Student: The target is a Knr4/Smi1-like domain-containing protein from Bacteroidota.

Target sequence: MENVFFINNDLKFKGNKSTLTQEDILKNISFAFQGQKDFVLFYTLYNGVIFPYGAFFYRDSFYEVSSNDYNFLDVGAFFEISNSNNSIEKMWESLREDLRTKEIASKYFPFGNDSSGNLYCIESKSGIVVYFTHENPKDITEVAPSFLDFCNKIQGAMR

Starting minibinder: MSMSVEELREMLDEAREIADDVEELLEEHPPRKGDSVLYNMAYMVLDNMVEALRFLVEENEEEEE

Structure prediction before any mutation:
Amino acid sequence: MENVFFINNDLKFKGNKSTLTQEDILKNISFAFQGQKDFVLFYTLYNGVIFPYGAFFYRDSFYEVSSNDYNFLDVGAFFEISNSNNSIEKMWESLREDLRTKEIASKYFPFGNDSSGNLYCIESKSGIVVYFTHENPKDITEVAPSFLDFCNKIQGAMR
Amino acid sequence: MSMSVEELREMLDEAREIADDVEELLEEHPPRKGDSVLYNMAYMVLDNMVEALRFLVEENEEEEE
């Protein structure tokens, strides 16, 4: 089956083979959002992904980034849809239970992280991928217009 | 990577031990409700490291055999 998500030649990834159906995926994600078909397709192929050789993302792939804002991000992993401690629902539940992040959890769901534990999330309805840090939970950063766009621009080497 | 398979195994063993200790501590001393975000963020990073090291060990063992 052809990988349409991680298309950069320098990117090496390890995706866990998925046994999830579309129904399994959709009942775990309570939001409807644009680009949801690509998210569902992804999780029918891979249920969790890691990048043993590193993964990098530059915001200026999609947005103008001002001189006083950061451009470079790293990508750590994509979470599982499962009952495990390394799952989308486990992280999402944690966000709902914390008063500092409860508002975030009502608008976004987490699907991945960076090497510091900061989160990549998808915005309800719009499907925009955003970046959230625990230091500044109210300062949400838009990083890609869609889940597919985000995946397509992950690189295996730094500029 | 310039690391030997043996060095990668040592890193994997150390990372796995830390992950097991953290998981055990979280089970014995669960964080207060509303404080779990940081602990879960840290655990997920640690789990990612263990899985990446396991993959690298396996890849390098296949090359050296």

All structures and binding effects here are computed predictions, with no experimental measurements behind them.

The first design is R32G, at a binder loop residue with no steady hold on the target. What happens?

Tutor: Predicted affinity rises sharply, making this the current lead. G32 only grazes target E97, but binder P31 now rests on target E93 and S94, and binder L26 on target N85, while binder M44 leaves target K90 and M91. Glycine's backbone freedom may let the loop settle against the target helix.

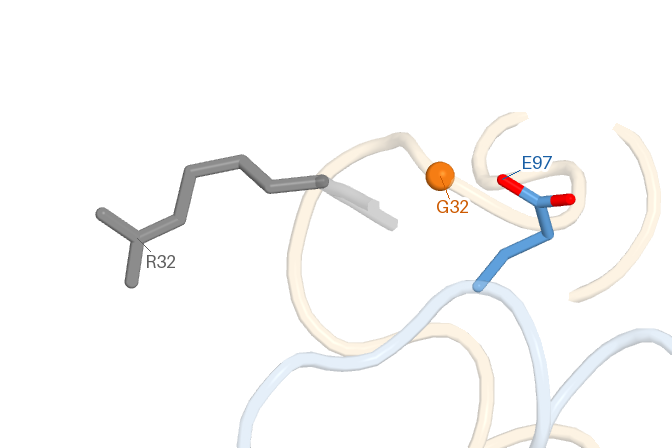
R32G near target E97, with the old binder overlaid on the new pose; close-ups show old side chains in gray, new ones in orange and target residues in blue. Dashes in these pictures mark polar contacts in a single prediction; the text follows the consensus of the predictions, so the two can differ.

Student: What about M41Q/V45S, in the binder's second helix? M41 lies against target M91, L119, F132 and H134, and V45 against target S115.

Tutor: The design is predicted to bind far worse, and no reliable bound arrangement emerges. Both replacements make nonpolar side chains polar. Glutamine plausibly suits the greasy patch around target L119 poorly, but the effects cannot be separated.

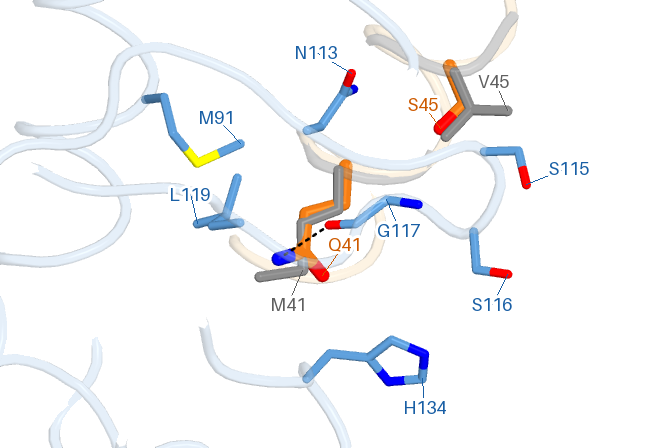
M41Q/V45S with target M91, S115, L119 and H134.

Student: And V37A/L56V? On that same helix, V37 touches target S94, L95 and D98, and L56 touches target P52 and Y53.

Tutor: There is a large predicted loss. A37 no longer reaches target L95, nor V56 target P52. Shortening both probably loosens the packing at either end of the helix, despite a new salt bridge from binder E59 to target K12.

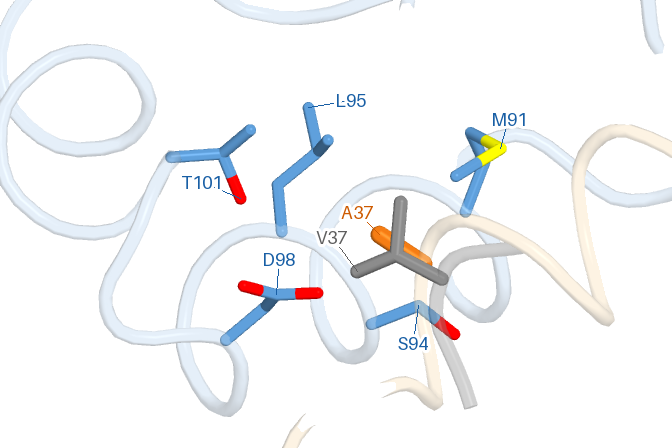
V37A with target S94, L95 and D98.

Student: How does V45L/E59P fare? V45 sits on target S115, and E59, late in the helix, just brushes target Y53.

Tutor: The modelled interface deteriorates badly. L45 extends to target S116, P59 has no stable contact, and binder E23 and L26 lose target N85. Leucine may crowd the target's serine loop, or proline may distort the binder helix.

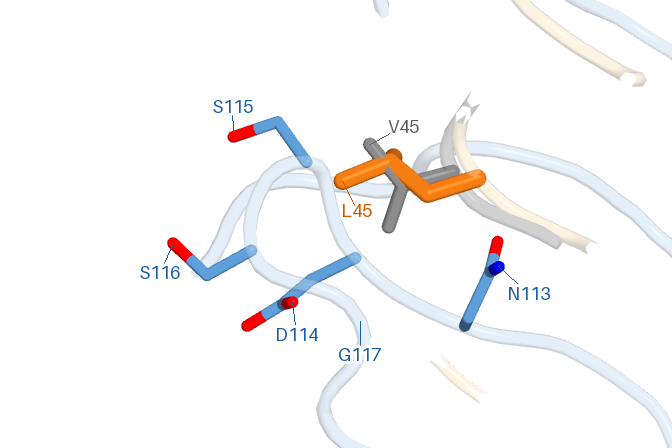
V45L with target S115 and S116.

Student: What does A52W do, where the binder's alanine rests on target P52?

Tutor: Predicted affinity falls steeply. W52 keeps that contact and hydrogen-bonds to the proline's backbone, but binder L56 loses target P52 and Y53. The bulky ring probably props this end of the helix away.

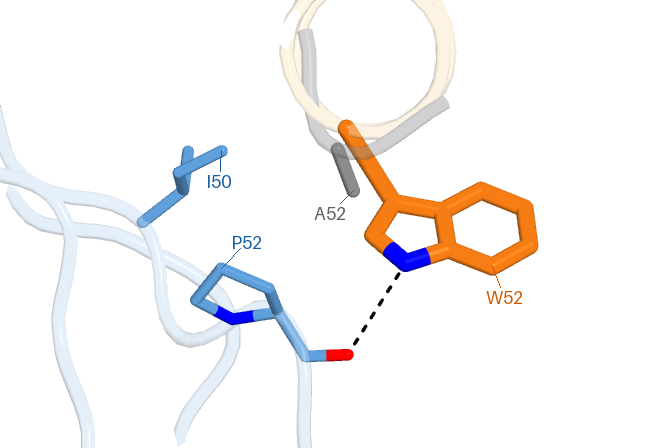
A52W with target I50 and P52.

Student: And L38P? Binder L38, early in the second helix, leans on target H134.

Tutor: Predicted binding is about the same, so the current lead stays. P38 hardly reaches H134, and binder D35 loses its salt bridge to target R100, while binder P31 and N40 gain contact with target K90. Proline is often tolerated near the start of a helix, which may apply here.

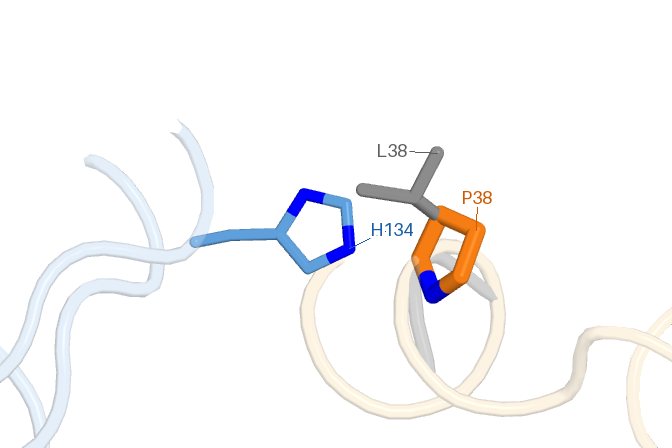
L38P with target H134.

Student: What if that leucine on target H134 is replaced through L38T?

Tutor: This design is predicted to bind worse. T38 only skims target R100 and H134, and binder M44 leaves target S87. Proline also weakens the H134 contact without a penalty, so the contacts do not explain the difference.

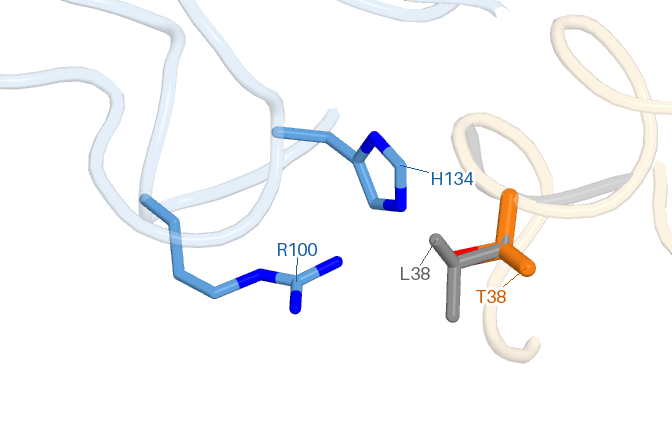
L38T with target R100 and H134.

Student: Next is E51K. Binder E51 lies against target I50, partway along the second helix.

Tutor: The modelled interface improves, and this becomes the current lead, carrying R32G/E51K. K51 still lies on I50 and adds a salt bridge to target E80. Turning a like charge into an opposite one is the likely benefit. Binder N40 also gains a hydrogen bond to the backbone of target N85.

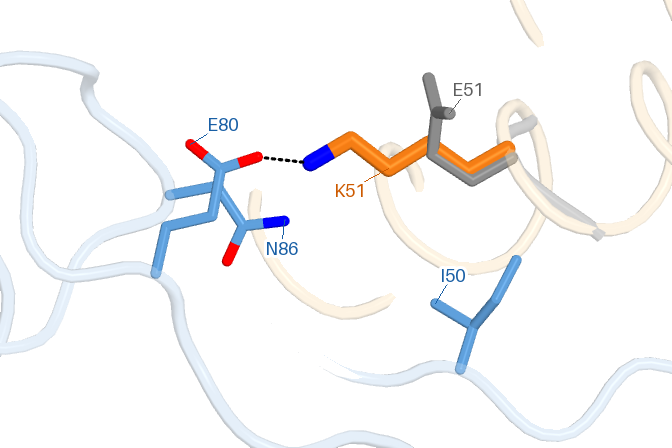
E51K with target I50, E80 and N86.

Student: What about P31I/D47S? The binder's loop proline touches target K90, E93, S94 and E97, while D47 both packs against and hydrogen-bonds to target N86.

Tutor: Predicted affinity falls. I31 keeps the same partners, and S47 keeps the hydrogen bond but not the packing. Binder N40 and N48 lose their hydrogen bonds to target N85 and N86, respectively. A less rigid binder loop or a looser fit at N86 could be responsible.

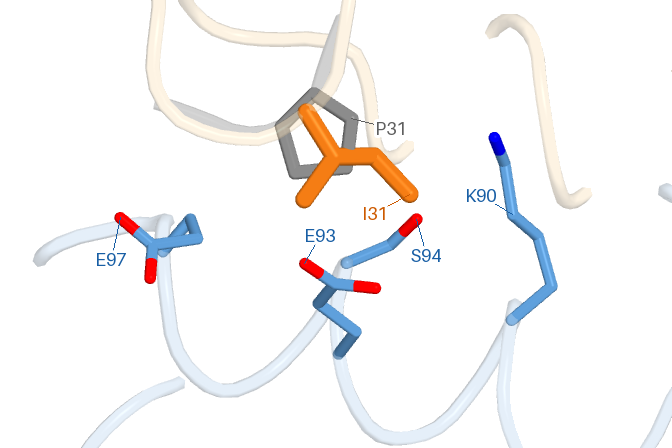
P31I with target K90, E93, S94 and E97.

Student: And V45Y/D47L, changing the valine on target S115 and the aspartate bonded to target N86?

Tutor: The predicted loss is severe, with no dependable placement of the binder. Tyrosine may be too large for the space beside S115, though leucine at 47 could contribute.

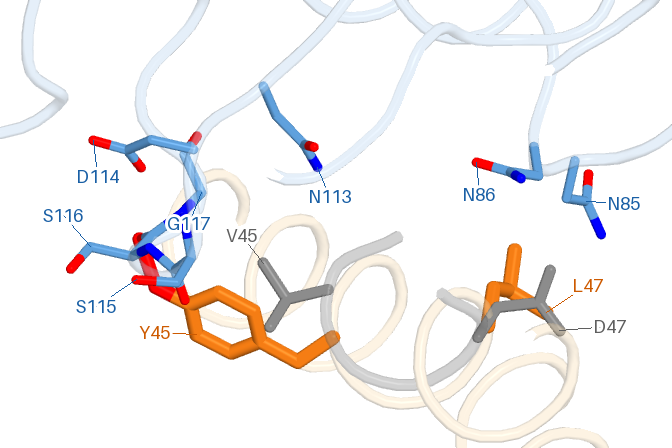
V45Y/D47L with target N86, S115 and S116.

Student: How about L46A/N48T? Binder L46 has no lasting target contact, while N48 touches target A77 and hydrogen-bonds to target N86 and N113.

Tutor: Predicted affinity is essentially unchanged, and the design is not kept. A46 stays clear of the target, and T48 retains only A77. The lost hydrogen bonds appear dispensable, perhaps because water can satisfy these polar groups, unless L46A masks a cost.

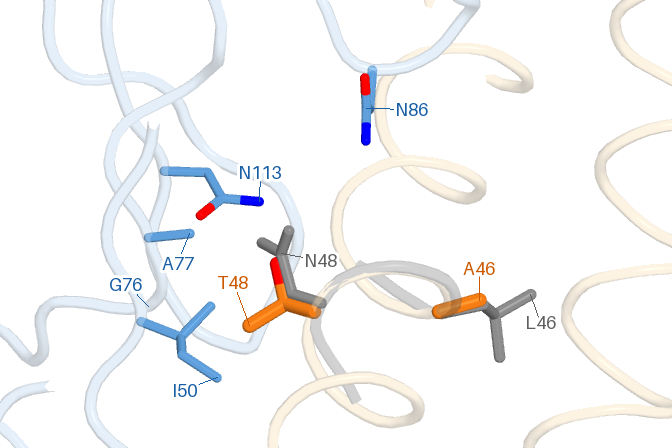
L46A/N48T with target A77, N86 and N113.

Student: What comes of V37A/M44Q? V37 touches target S94, L95 and D98, and M44 now lies on target F79, N86, S87 and M91.

Tutor: The modelled interface deteriorates greatly. A37 again misses target L95, and binder P31 loses target K90 and S94. Q44 gives up S87 and M91 but hydrogen-bonds to the backbone of target N85. V37A's recurrence makes it a suspect, without isolating it.

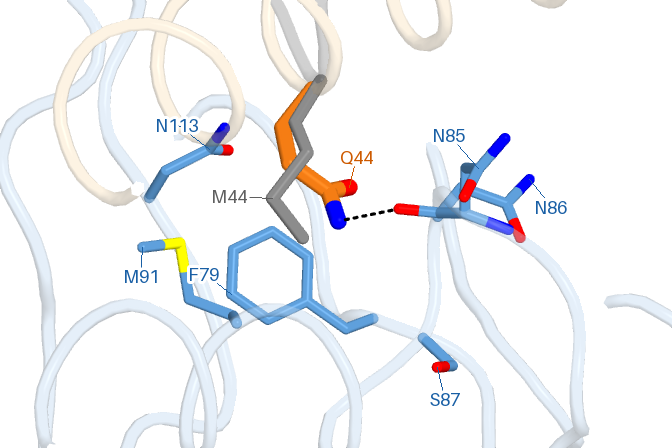
M44Q with target F79, N85, N86, S87 and M91.

Student: And V37N/A52L, replacing that same valine and the alanine on target P52?

Tutor: It is predicted to bind much worse. N37 hydrogen-bonds to target D98 and T101 but loses L95, and binder P31 slips off target K90, E93 and S94. L52 still touches target P52. Lost nonpolar packing at 37 and excess bulk at 52 both fit the earlier designs.

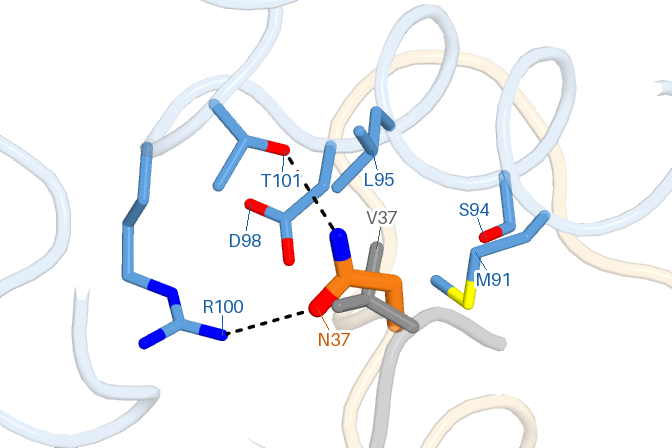
V37N with target S94, L95, D98 and T101.

Student: What about M44G alone, removing the side chain that covers target F79, N86, S87 and M91?

Tutor: There is little predicted change, and the current lead stands. G44 merely grazes target N86 and N113, while binder S36 gains a hydrogen bond to target S94 and binder V45 reaches target S116. These may compensate. Lost methionine packing therefore seems an insufficient explanation for the V37A/M44Q result.

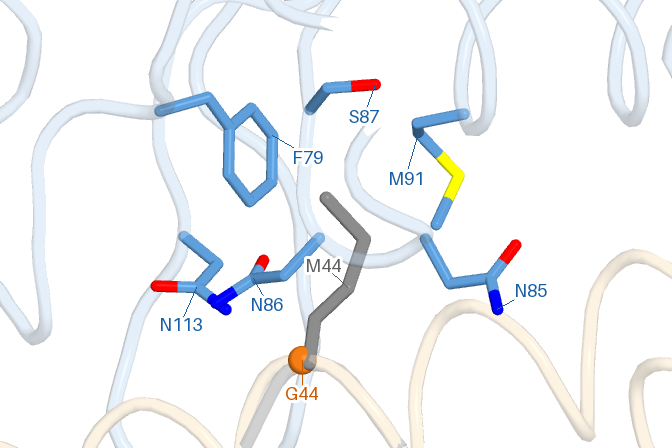
M44G with target F79, N86, M91 and N113.

Student: How does D47V fare, given the aspartate's hydrogen bond and packing with target N86?

Tutor: Predicted affinity holds level, so it is not adopted. V47 keeps the packing without the bond. Binder M41 loses target L119 and F132, while binder V37 gains target H134. Neither the charge nor the hydrogen bond at 47 appears essential.

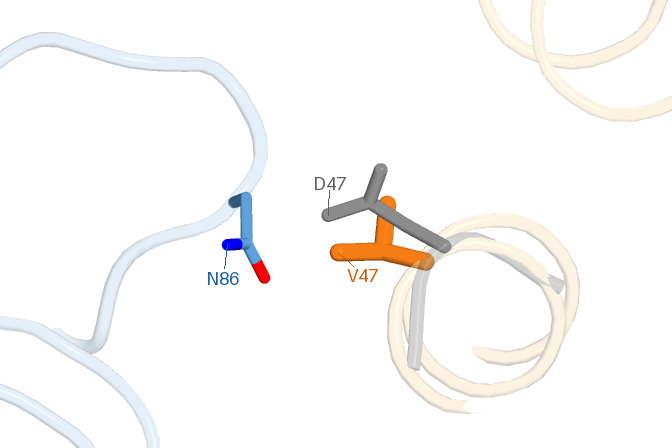
D47V with target N86.

Student: What about M41Y/N48T? M41 contacts target M91, L119, F132 and H134, and N48 touches target A77 and bonds to target N86 and N113.

Tutor: This brings a predicted gain and becomes the current lead. Y41 keeps M91, L119 and H134, trading F132 for target L95, while T48 retains only A77. The aromatic ring may fill this hydrophobic patch better. N48T made little difference alongside L46A, which points toward tyrosine, but neither replacement is tested alone.

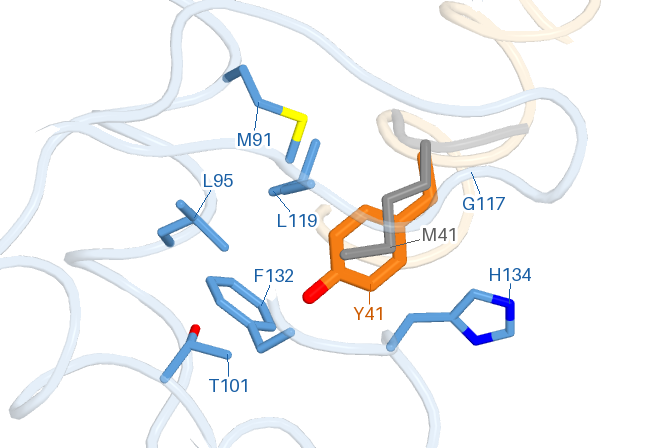
M41Y with target M91, L95, L119, F132 and H134.

Student: And N40Q? Binder N40 lies against target M91 and S94 and hydrogen-bonds to the serine.

Tutor: The result is neither a clear predicted gain nor a loss, so N40 stays. Q40 keeps those interactions and also reaches target K90 and the backbone of target N85. However, binder P31 loses target K90 and S94, which may cancel the benefit.

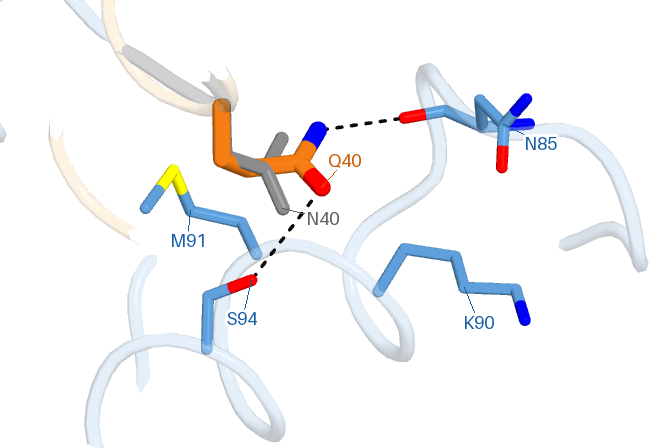
N40Q with target N85, K90, M91 and S94.

Student: Which design is best overall?

Tutor: The one carrying R32G/M41Y/N48T/E51K. It is predicted to bind far better than the starting design, and its interface is modelled with confidence.

Final sequence: MSMSVEELREMLDEAREIADDVEELLEEHPPGKGDSVLYNYAYMVLDTMVKALRFLVEENEEEEE

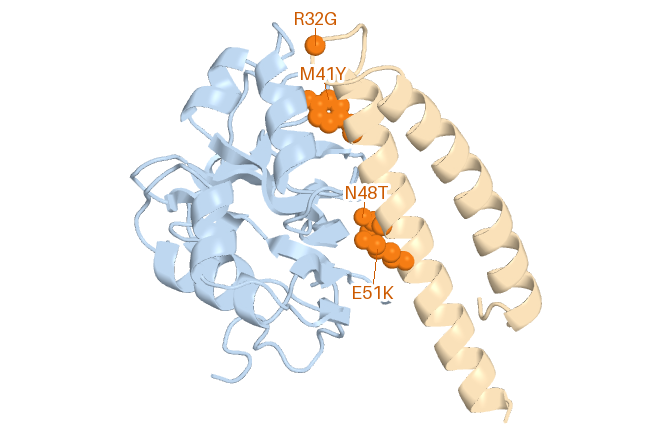
The final complex, with the target pale blue, the binder pale orange and side chains that differ from the start as orange spheres.

Student: What does this target want from a binder?

Tutor: The predictions favor a helix with well-fitted nonpolar side chains along its binding face. Binder V37 and Y41 cover the patch around target L95, with the tyrosine extending to M91, L119 and H134. Binder V45 sits on target S115, and binder F55 and L56 cover target P52 and Y53. Support for 37, 41, 45 and 56 comes from paired replacements, and F55 is never varied.

They also favor glycine at binder 32, beside the P31 that meets the target helix, a small residue at binder 52, and a positive side chain at binder 51 facing target E80. Binder positions 40, 44, 47 and 48 appear more forgiving.

The predictions argue against bulk at binder 52 and against threonine at 38. Less certainly, they disfavor smaller or polar residues at 37, glutamine at 41, and replacing V45 or shortening L56. An added hydrogen bond does not rescue the modelled interface in the designs where it comes with lost packing at 37 or 56.